Mutations in a helical minibinder against a HAD family hydrolase

A loop proline, flanked by leucines and a glycine, marked the binding site on the target, a HAD family hydrolase from Eubacteriales. Beside this largely nonpolar loop lay a helix that presented a leucine among acidic and basic side chains. All structures and binding effects described here were predicted, and none of the binders was made or tested.

Target sequence: MKKLVVFDLDGTLNQTRLYGVQAIRHALADLGVTHLTDEEICAQIGARPADYVKIYLPNGDEALHRKFLELESKYENELLPTCGKAFDGARGSMERLKKAGYLTAVCSNASERYIRLVTQTIGVLDLVDEIQPLLPGLIKADTLRLLLERTSPDRAVMIGDRVYDKEAARENSLPFIGCAYGYNAPEISDADRVANHASELFELVQELIG

Starting binder, 65 residues: MPSLRREFEIIKKVYKKNLDDEEFEEFEKAFEEFMAEHEGADDSEAYSPLIEFLYEQFEEFKARR

Folding the sequences together gives this model.
Amino acid sequence: MKKLVVFDLDGTLNQTRLYGVQAIRHALADLGVTHLTDEEICAQIGARPADYVKIYLPNGDEALHRKFLELESKYENELLPTCGKAFDGARGSMERLKKAGYLTAVCSNASERYIRLVTQTIGVLDLVDEIQPLLPGLIKADTLRLLLERTSPDRAVMIGDRVYDKEAARENSLPFIGCAYGYNAPEISDADRVANHASELFELVQELIG
Amino acid sequence: MPSLRREFEIIKKVYKKNLDDEEFEEFEKAFEEFMAEHEGADDSEAYSPLIEFLYEQFEEFKARR
């Protein structure tokens, strides 16, 4: 029996807030935008880049949005080596899942390059069997479907901290574990299970897909 | 190349639900040309061109809408 555990990255495995707010703030400042609060910036963690550039730069054209994303990536690259960190318990839960014979995947609204960089930096890349980045024009429900068709699991579970993860799970008929320790606990309060710490994830996966 | 082609067929299937019949026919023809141009490339050499190809196709279809 092939059992797949699908993780969101930012806000689920990765403490993105430790560097992501700063990276975005620096990128916005380079473009002359300084009015957004940390909370306004953080609210978009997990959204698709094509969507959050319109929130941060509502009057910007495509060229400005591309420039912002380049700057964000630059600042993320500079900050990740010193500020990148997994949630406590995330590696341990992934190790237990792998030892119990589960396959693991990361499905994220981010590029493959970003996913590999972050998972390597936070020390979990060795525990990831499959990477599914966002593809042009798709939403997470689509990329999750692509991952599921590629891997053909007998059972799977989606783990995430945002509505994007919950909706992707629903559209693909997967059970969903909501990570309340992430960046929007109210969005996921109606998940099939709720984790308050990443160390809980192994047991919650077993409850849902055995 | 058989495993890479299988992945590309899955990608086409997922994109089909986001395209009308005419758009998908054009996408499929362009995708087969992409595959032919990258025959013999390993997966890591084909990834960035694949993303660029998908971006270009999606932007073209968006512009018509």

Binder helix 1 ran along target D142, L146, E149 and R150 and reached the loop at P136 and L138, while helix 3 covered P136 and G137. Each mutant was derived from and compared with the incumbent, the best design up to that point.

The first mutant, I10M/Y15N, changed an isoleucine resting against target E149 and a tyrosine that touched L138 and hydrogen-bonded to the P136 backbone. It was predicted to destabilize the complex greatly. No reliable binding arrangement emerged, possibly because asparagine was too short to reach the loop, although the two mutations were not separated.

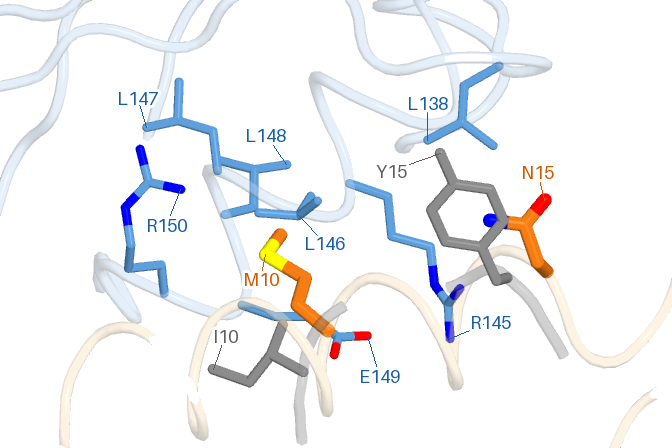
I10M/Y15N overlaid on the earlier pose near target L138 and E149, with old side chains gray, new ones orange and target residues blue. Only one of the repeated predictions is pictured each time, with dashes for its possible hydrogen bonds; the discussion ignores those that don't recur across predictions.

V14I/Y15K altered the same tyrosine and a valine seated among target L138, D142 and L146. By the model, this mutant was far less likely to bind. Its placement was uncertain, but lysine probably made a poor substitute for a ring lying against leucine.

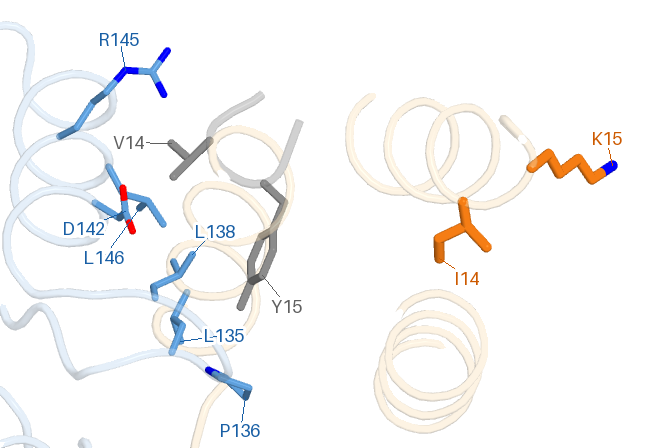
V14I/Y15K overlaid on the earlier pose beside target P136, L138, D142 and L146.

In K17F/I51W/L54M, the original lysine formed a salt bridge with target D142, the isoleucine grazed L135 and P136, and the leucine lay against P136. The combination was predicted to be very harmful. The binder could not be placed reliably, and either the lost charge pair or added bulk beside the loop could have been responsible.

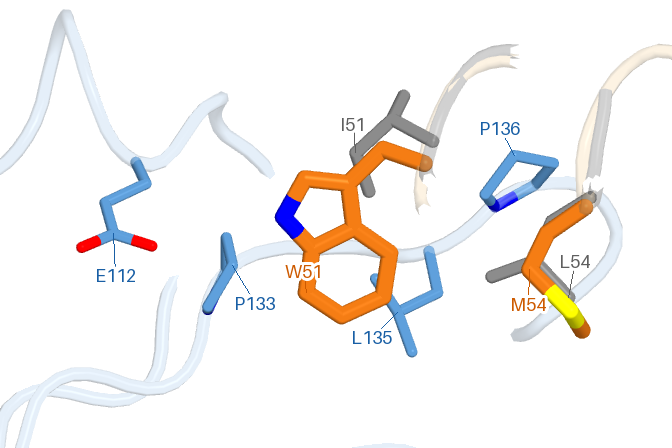
I51W/L54M overlaid on the earlier pose near target L135 and P136.

I10A/N18K/Y47R replaced the isoleucine on target E149, an asparagine at the edge of L138 and D142, and a tyrosine hydrogen-bonded to E112. The modelled interface improved, and this mutant became the incumbent. A10 still touched E149, while K18 lay along L138 and took over the D142 salt bridge from binder K17. R47 rested against target R150 despite their like charges. Elsewhere, binder R6 gained a hydrogen bond to S152, and binder L54 reached L135. Lysine's hydrocarbon stem and charged tip plausibly suited a leucine beside an aspartate, but no single mutation could be credited.

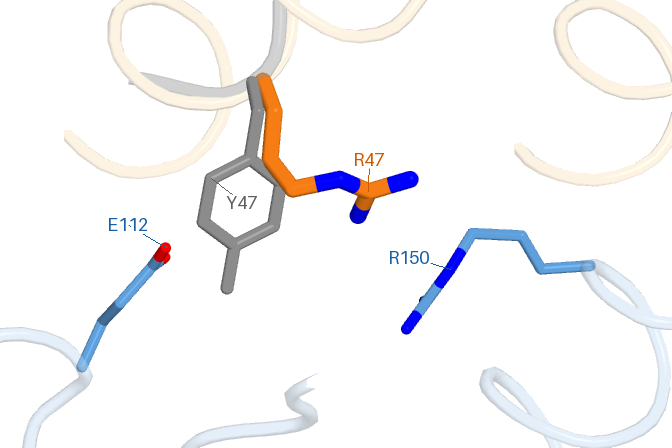
Y47R near target E112 and R150, with the old binder overlaid on the new pose.

K13D/D42T changed a lysine, initially paired with target E149 but now close to R145, and a binder loop residue with no lasting target contact. The pair was predicted to stabilize the complex and was carried forward. D13 formed a salt bridge with R145, while T42 stayed off the interface. Turning repulsion into attraction was the likeliest explanation, although K13D was not examined alone.

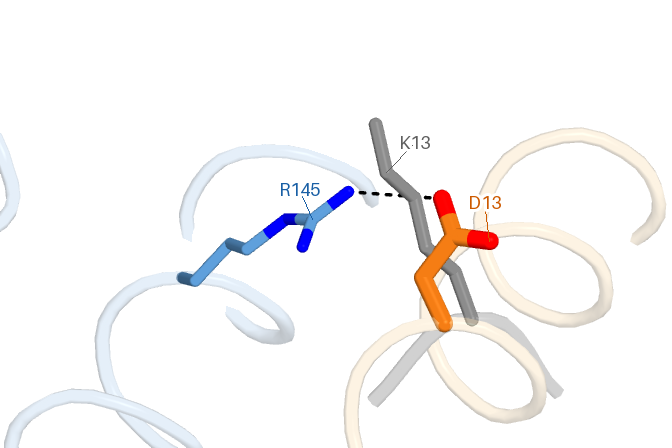
K13D beside target R145.

Y55R/F58Q exchanged two aromatic residues over target P136; the tyrosine also hydrogen-bonded to the L134 backbone, and the phenylalanine touched G137. The modelled interface deteriorated. Q58 still met P136 and binder K62 gained contact with target E62, but R55 only brushed the proline. Flat rings probably covered it better than flexible polar chains did.

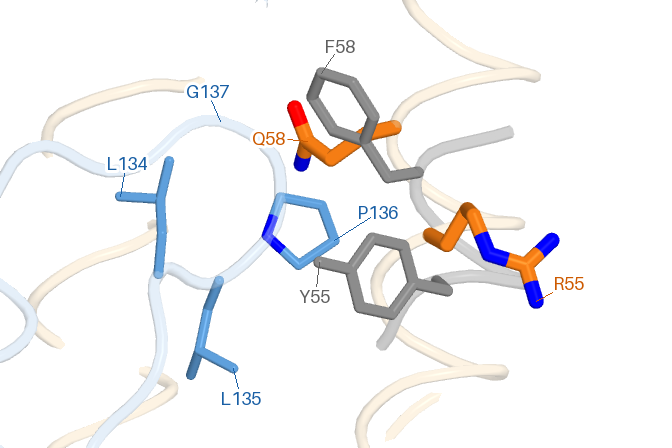
Y55R/F58Q against target L134, L135, P136 and G137.

V14S/L54F changed the valine then touching target L138, D142 and R145, and the leucine on L135 and P136. Severe destabilization was predicted, with no dependable pose. Serine may have left a nonpolar gap, or phenylalanine may have crowded the loop.

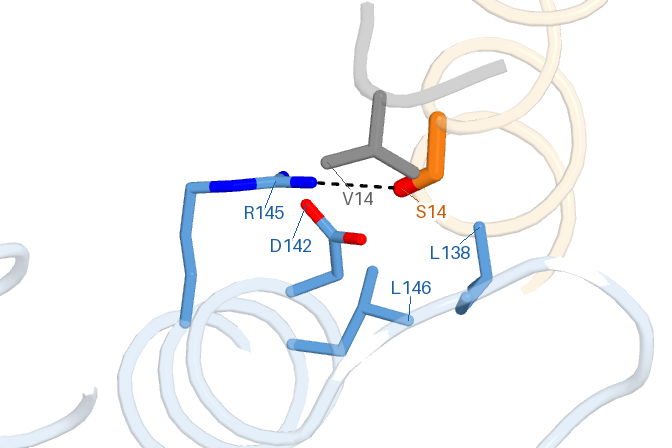
V14S among target L138, D142, R145 and L146.

E7L/A10D/Y15F involved the glutamate paired with target R150, the alanine against E149 and the tyrosine bonded to the P136 backbone. The model rated this mutant much less likely to bind and left its position unresolved. Each change had a plausible cost: leucine could not form the salt bridge, aspartate would face another acid, and phenylalanine lacked the hydrogen-bonding hydroxyl.

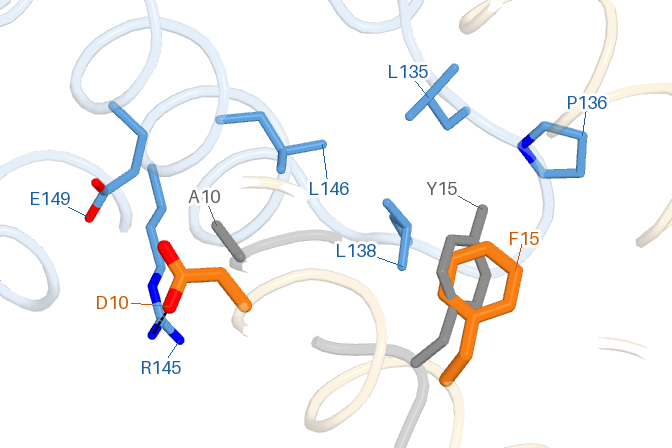
A10D/Y15F near target P136, L138 and E149.

F8Y/S44A altered residues in helices 1 and 3, neither in steady contact with the target. It was predicted to be helpful and became the incumbent. The new side chains also stayed off the interface, although binder E7 gained contact with L146. The contacts did not clearly explain the gain; alanine may have steadied helix 3.

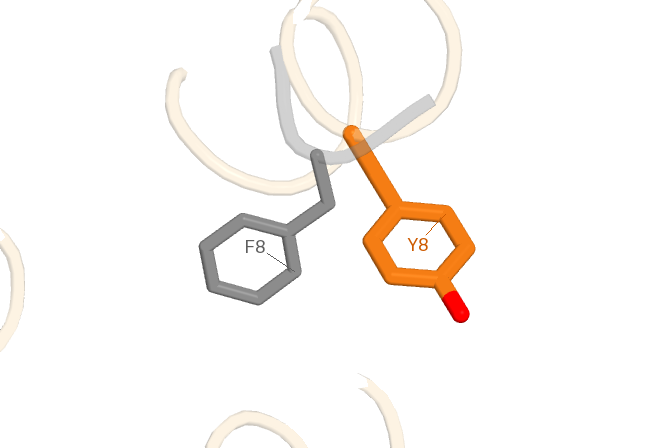
F8Y, with no target residue close enough to be drawn.

R6K/V14I/Y55A changed an arginine hydrogen-bonded to target S152 and the R150 backbone, the valine among L138, D142 and L146, and a tyrosine on P136. The modelled interface deteriorated sharply. K6 kept only the S152 bond, I14 additionally touched R145, A55 scarcely reached P136, and binder Y15 no longer rested against that proline. Reduced coverage of the loop probably contributed.

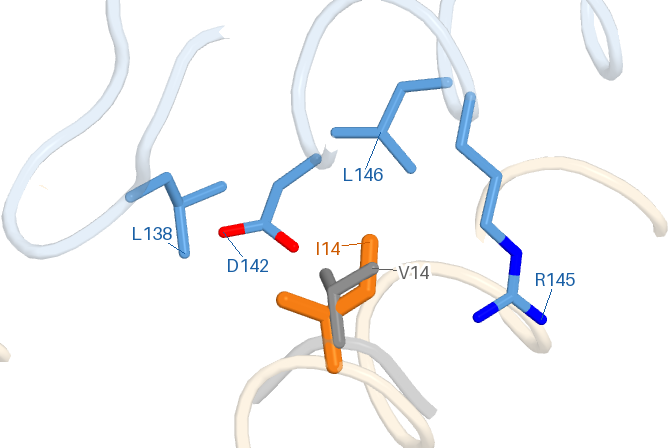
V14I among target L138, D142, R145 and L146.

In A10G/I11V/K18H, the original residues touched target E149, L146 and the L138 and D142 pair, respectively. These mutations were predicted to be strongly harmful. V11 retained L146, but G10 made only glancing contacts, and H18 offered a hydrogen bond to D142 in place of the salt bridge and leucine contact. Binder S3 and R47 lost their packing against R150, as did E7 against L146. Glycine may also have loosened helix 1.

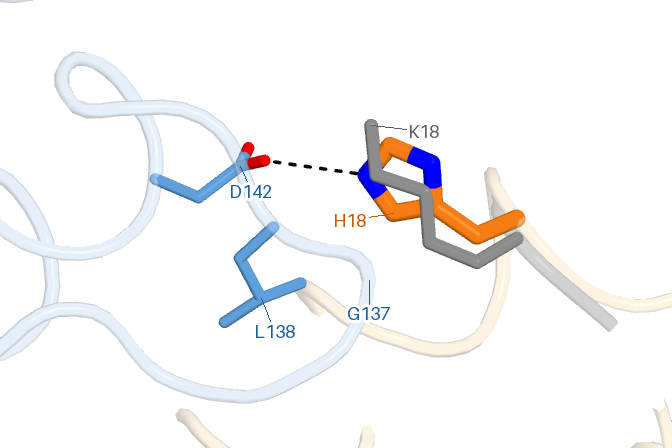
K18H near target G137, L138 and D142.

R6N/V14Y shortened the residue bonded to target R150 and S152 and enlarged the one between L138 and L146. Binding became far less likely, by the model, and no credible pose was found. Tyrosine was probably too large for the valine's niche, although losing the arginine could also have mattered.

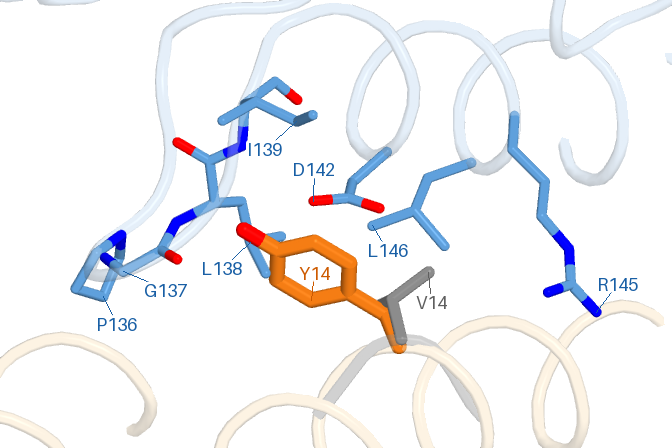
V14Y overlaid on the earlier pose among target L138, D142, R145 and L146.

R6K/V14I made conservative changes to that same arginine and valine, leaving binder Y55 on target P136. It was predicted to destabilize the complex. Again I14 reached R145, K6 lost the R150 backbone bond, and Y15 lost its packing against P136. The penalty was smaller than with R6K/V14I/Y55A, which suggested that the Y55 side chain made a contribution of its own.

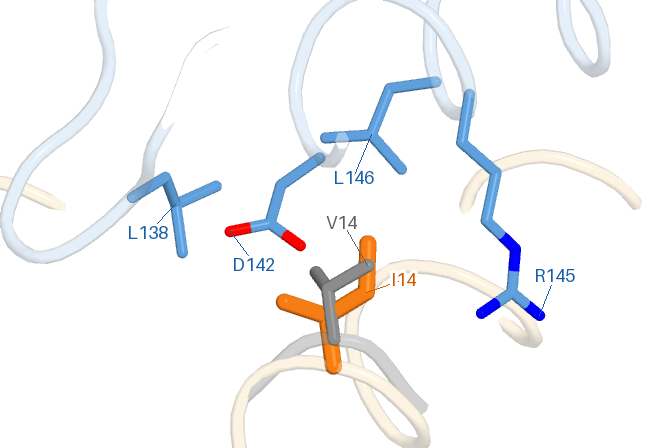
V14I beside target L138, D142, R145 and L146.

R6K/Y15M replaced two residues that hydrogen-bonded to the target backbone, at R150 and P136. The predicted harm was large. K6 made no persistent contact, M15 only skimmed L138, binder E7 and V14 lost L146, and S3 lost R150. The two backbone bonds may have held opposite ends of helix 1 in place.

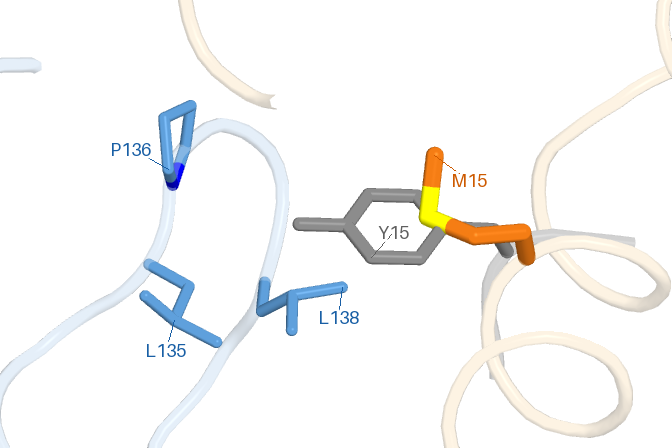
Y15M near target L135, P136 and L138.

H38Q/I51V/Y55A changed a helix 2 histidine away from the interface, an isoleucine on target L135 and the tyrosine on P136. The modelled interface deteriorated markedly. Q38 remained out of contact, and V51 and A55 hardly reached the loop. Binder S3 lost R150, R6 lost its backbone bond and E7 lost L146, suggesting that trimming helix 3 also unsettled helix 1.

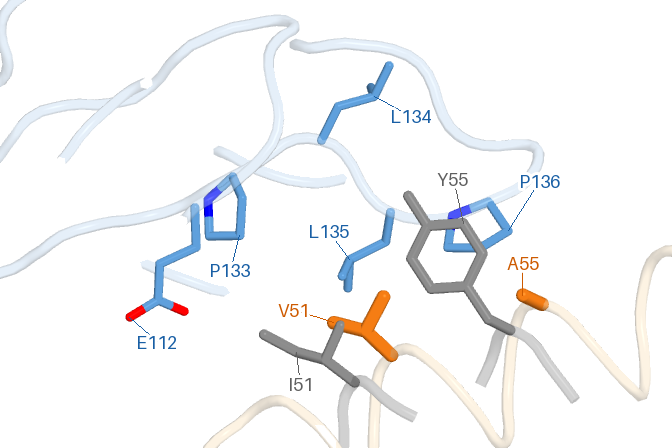
I51V/Y55A near target L134, L135 and P136.

The best design overall carried F8Y/I10A/K13D/N18K/D42T/S44A/Y47R. By the model, it was far more likely to bind than the starting binder, and its interface was predicted with confidence.

Final binder: MPSLRREYEAIKDVYKKKLDDEEFEEFEKAFEEFMAEHEGATDAEARSPLIEFLYEQFEEFKARR

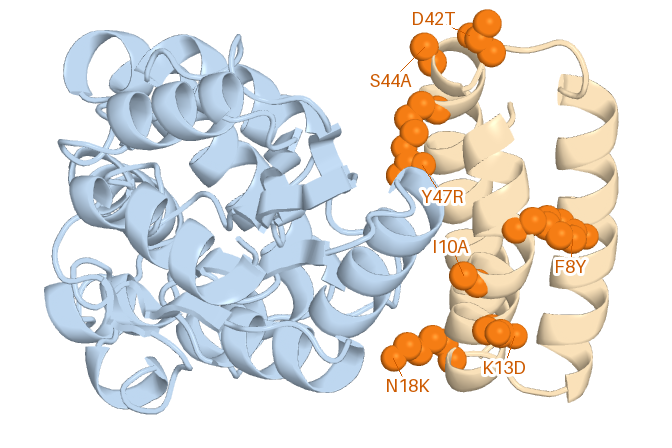
The final complex, with the target pale blue, the binder pale orange and side chains that differ from the start as orange spheres.

At the target loop, the predictions favored broad nonpolar coverage of L135, P136 and G137 by binder I51, L54, Y55 and F58, together with a tyrosine at position 15 to touch L138 and bond to the P136 backbone. Along the target helix, they favored a nonpolar strip of binder A10, I11 and V14 bordered by complementary charges: E7 for R150, D13 for R145 and K18 for D142. Binder R6 completed this face by bonding to S152 and the R150 backbone.

The predictions disfavored mutants that replaced binder R6, V14 or Y15, even conservatively, removed the rings over P136, resized I51, or put aspartate or glycine at position 10. Because every mutant combined mutations, these preferences were better supported as a pattern than at any single position.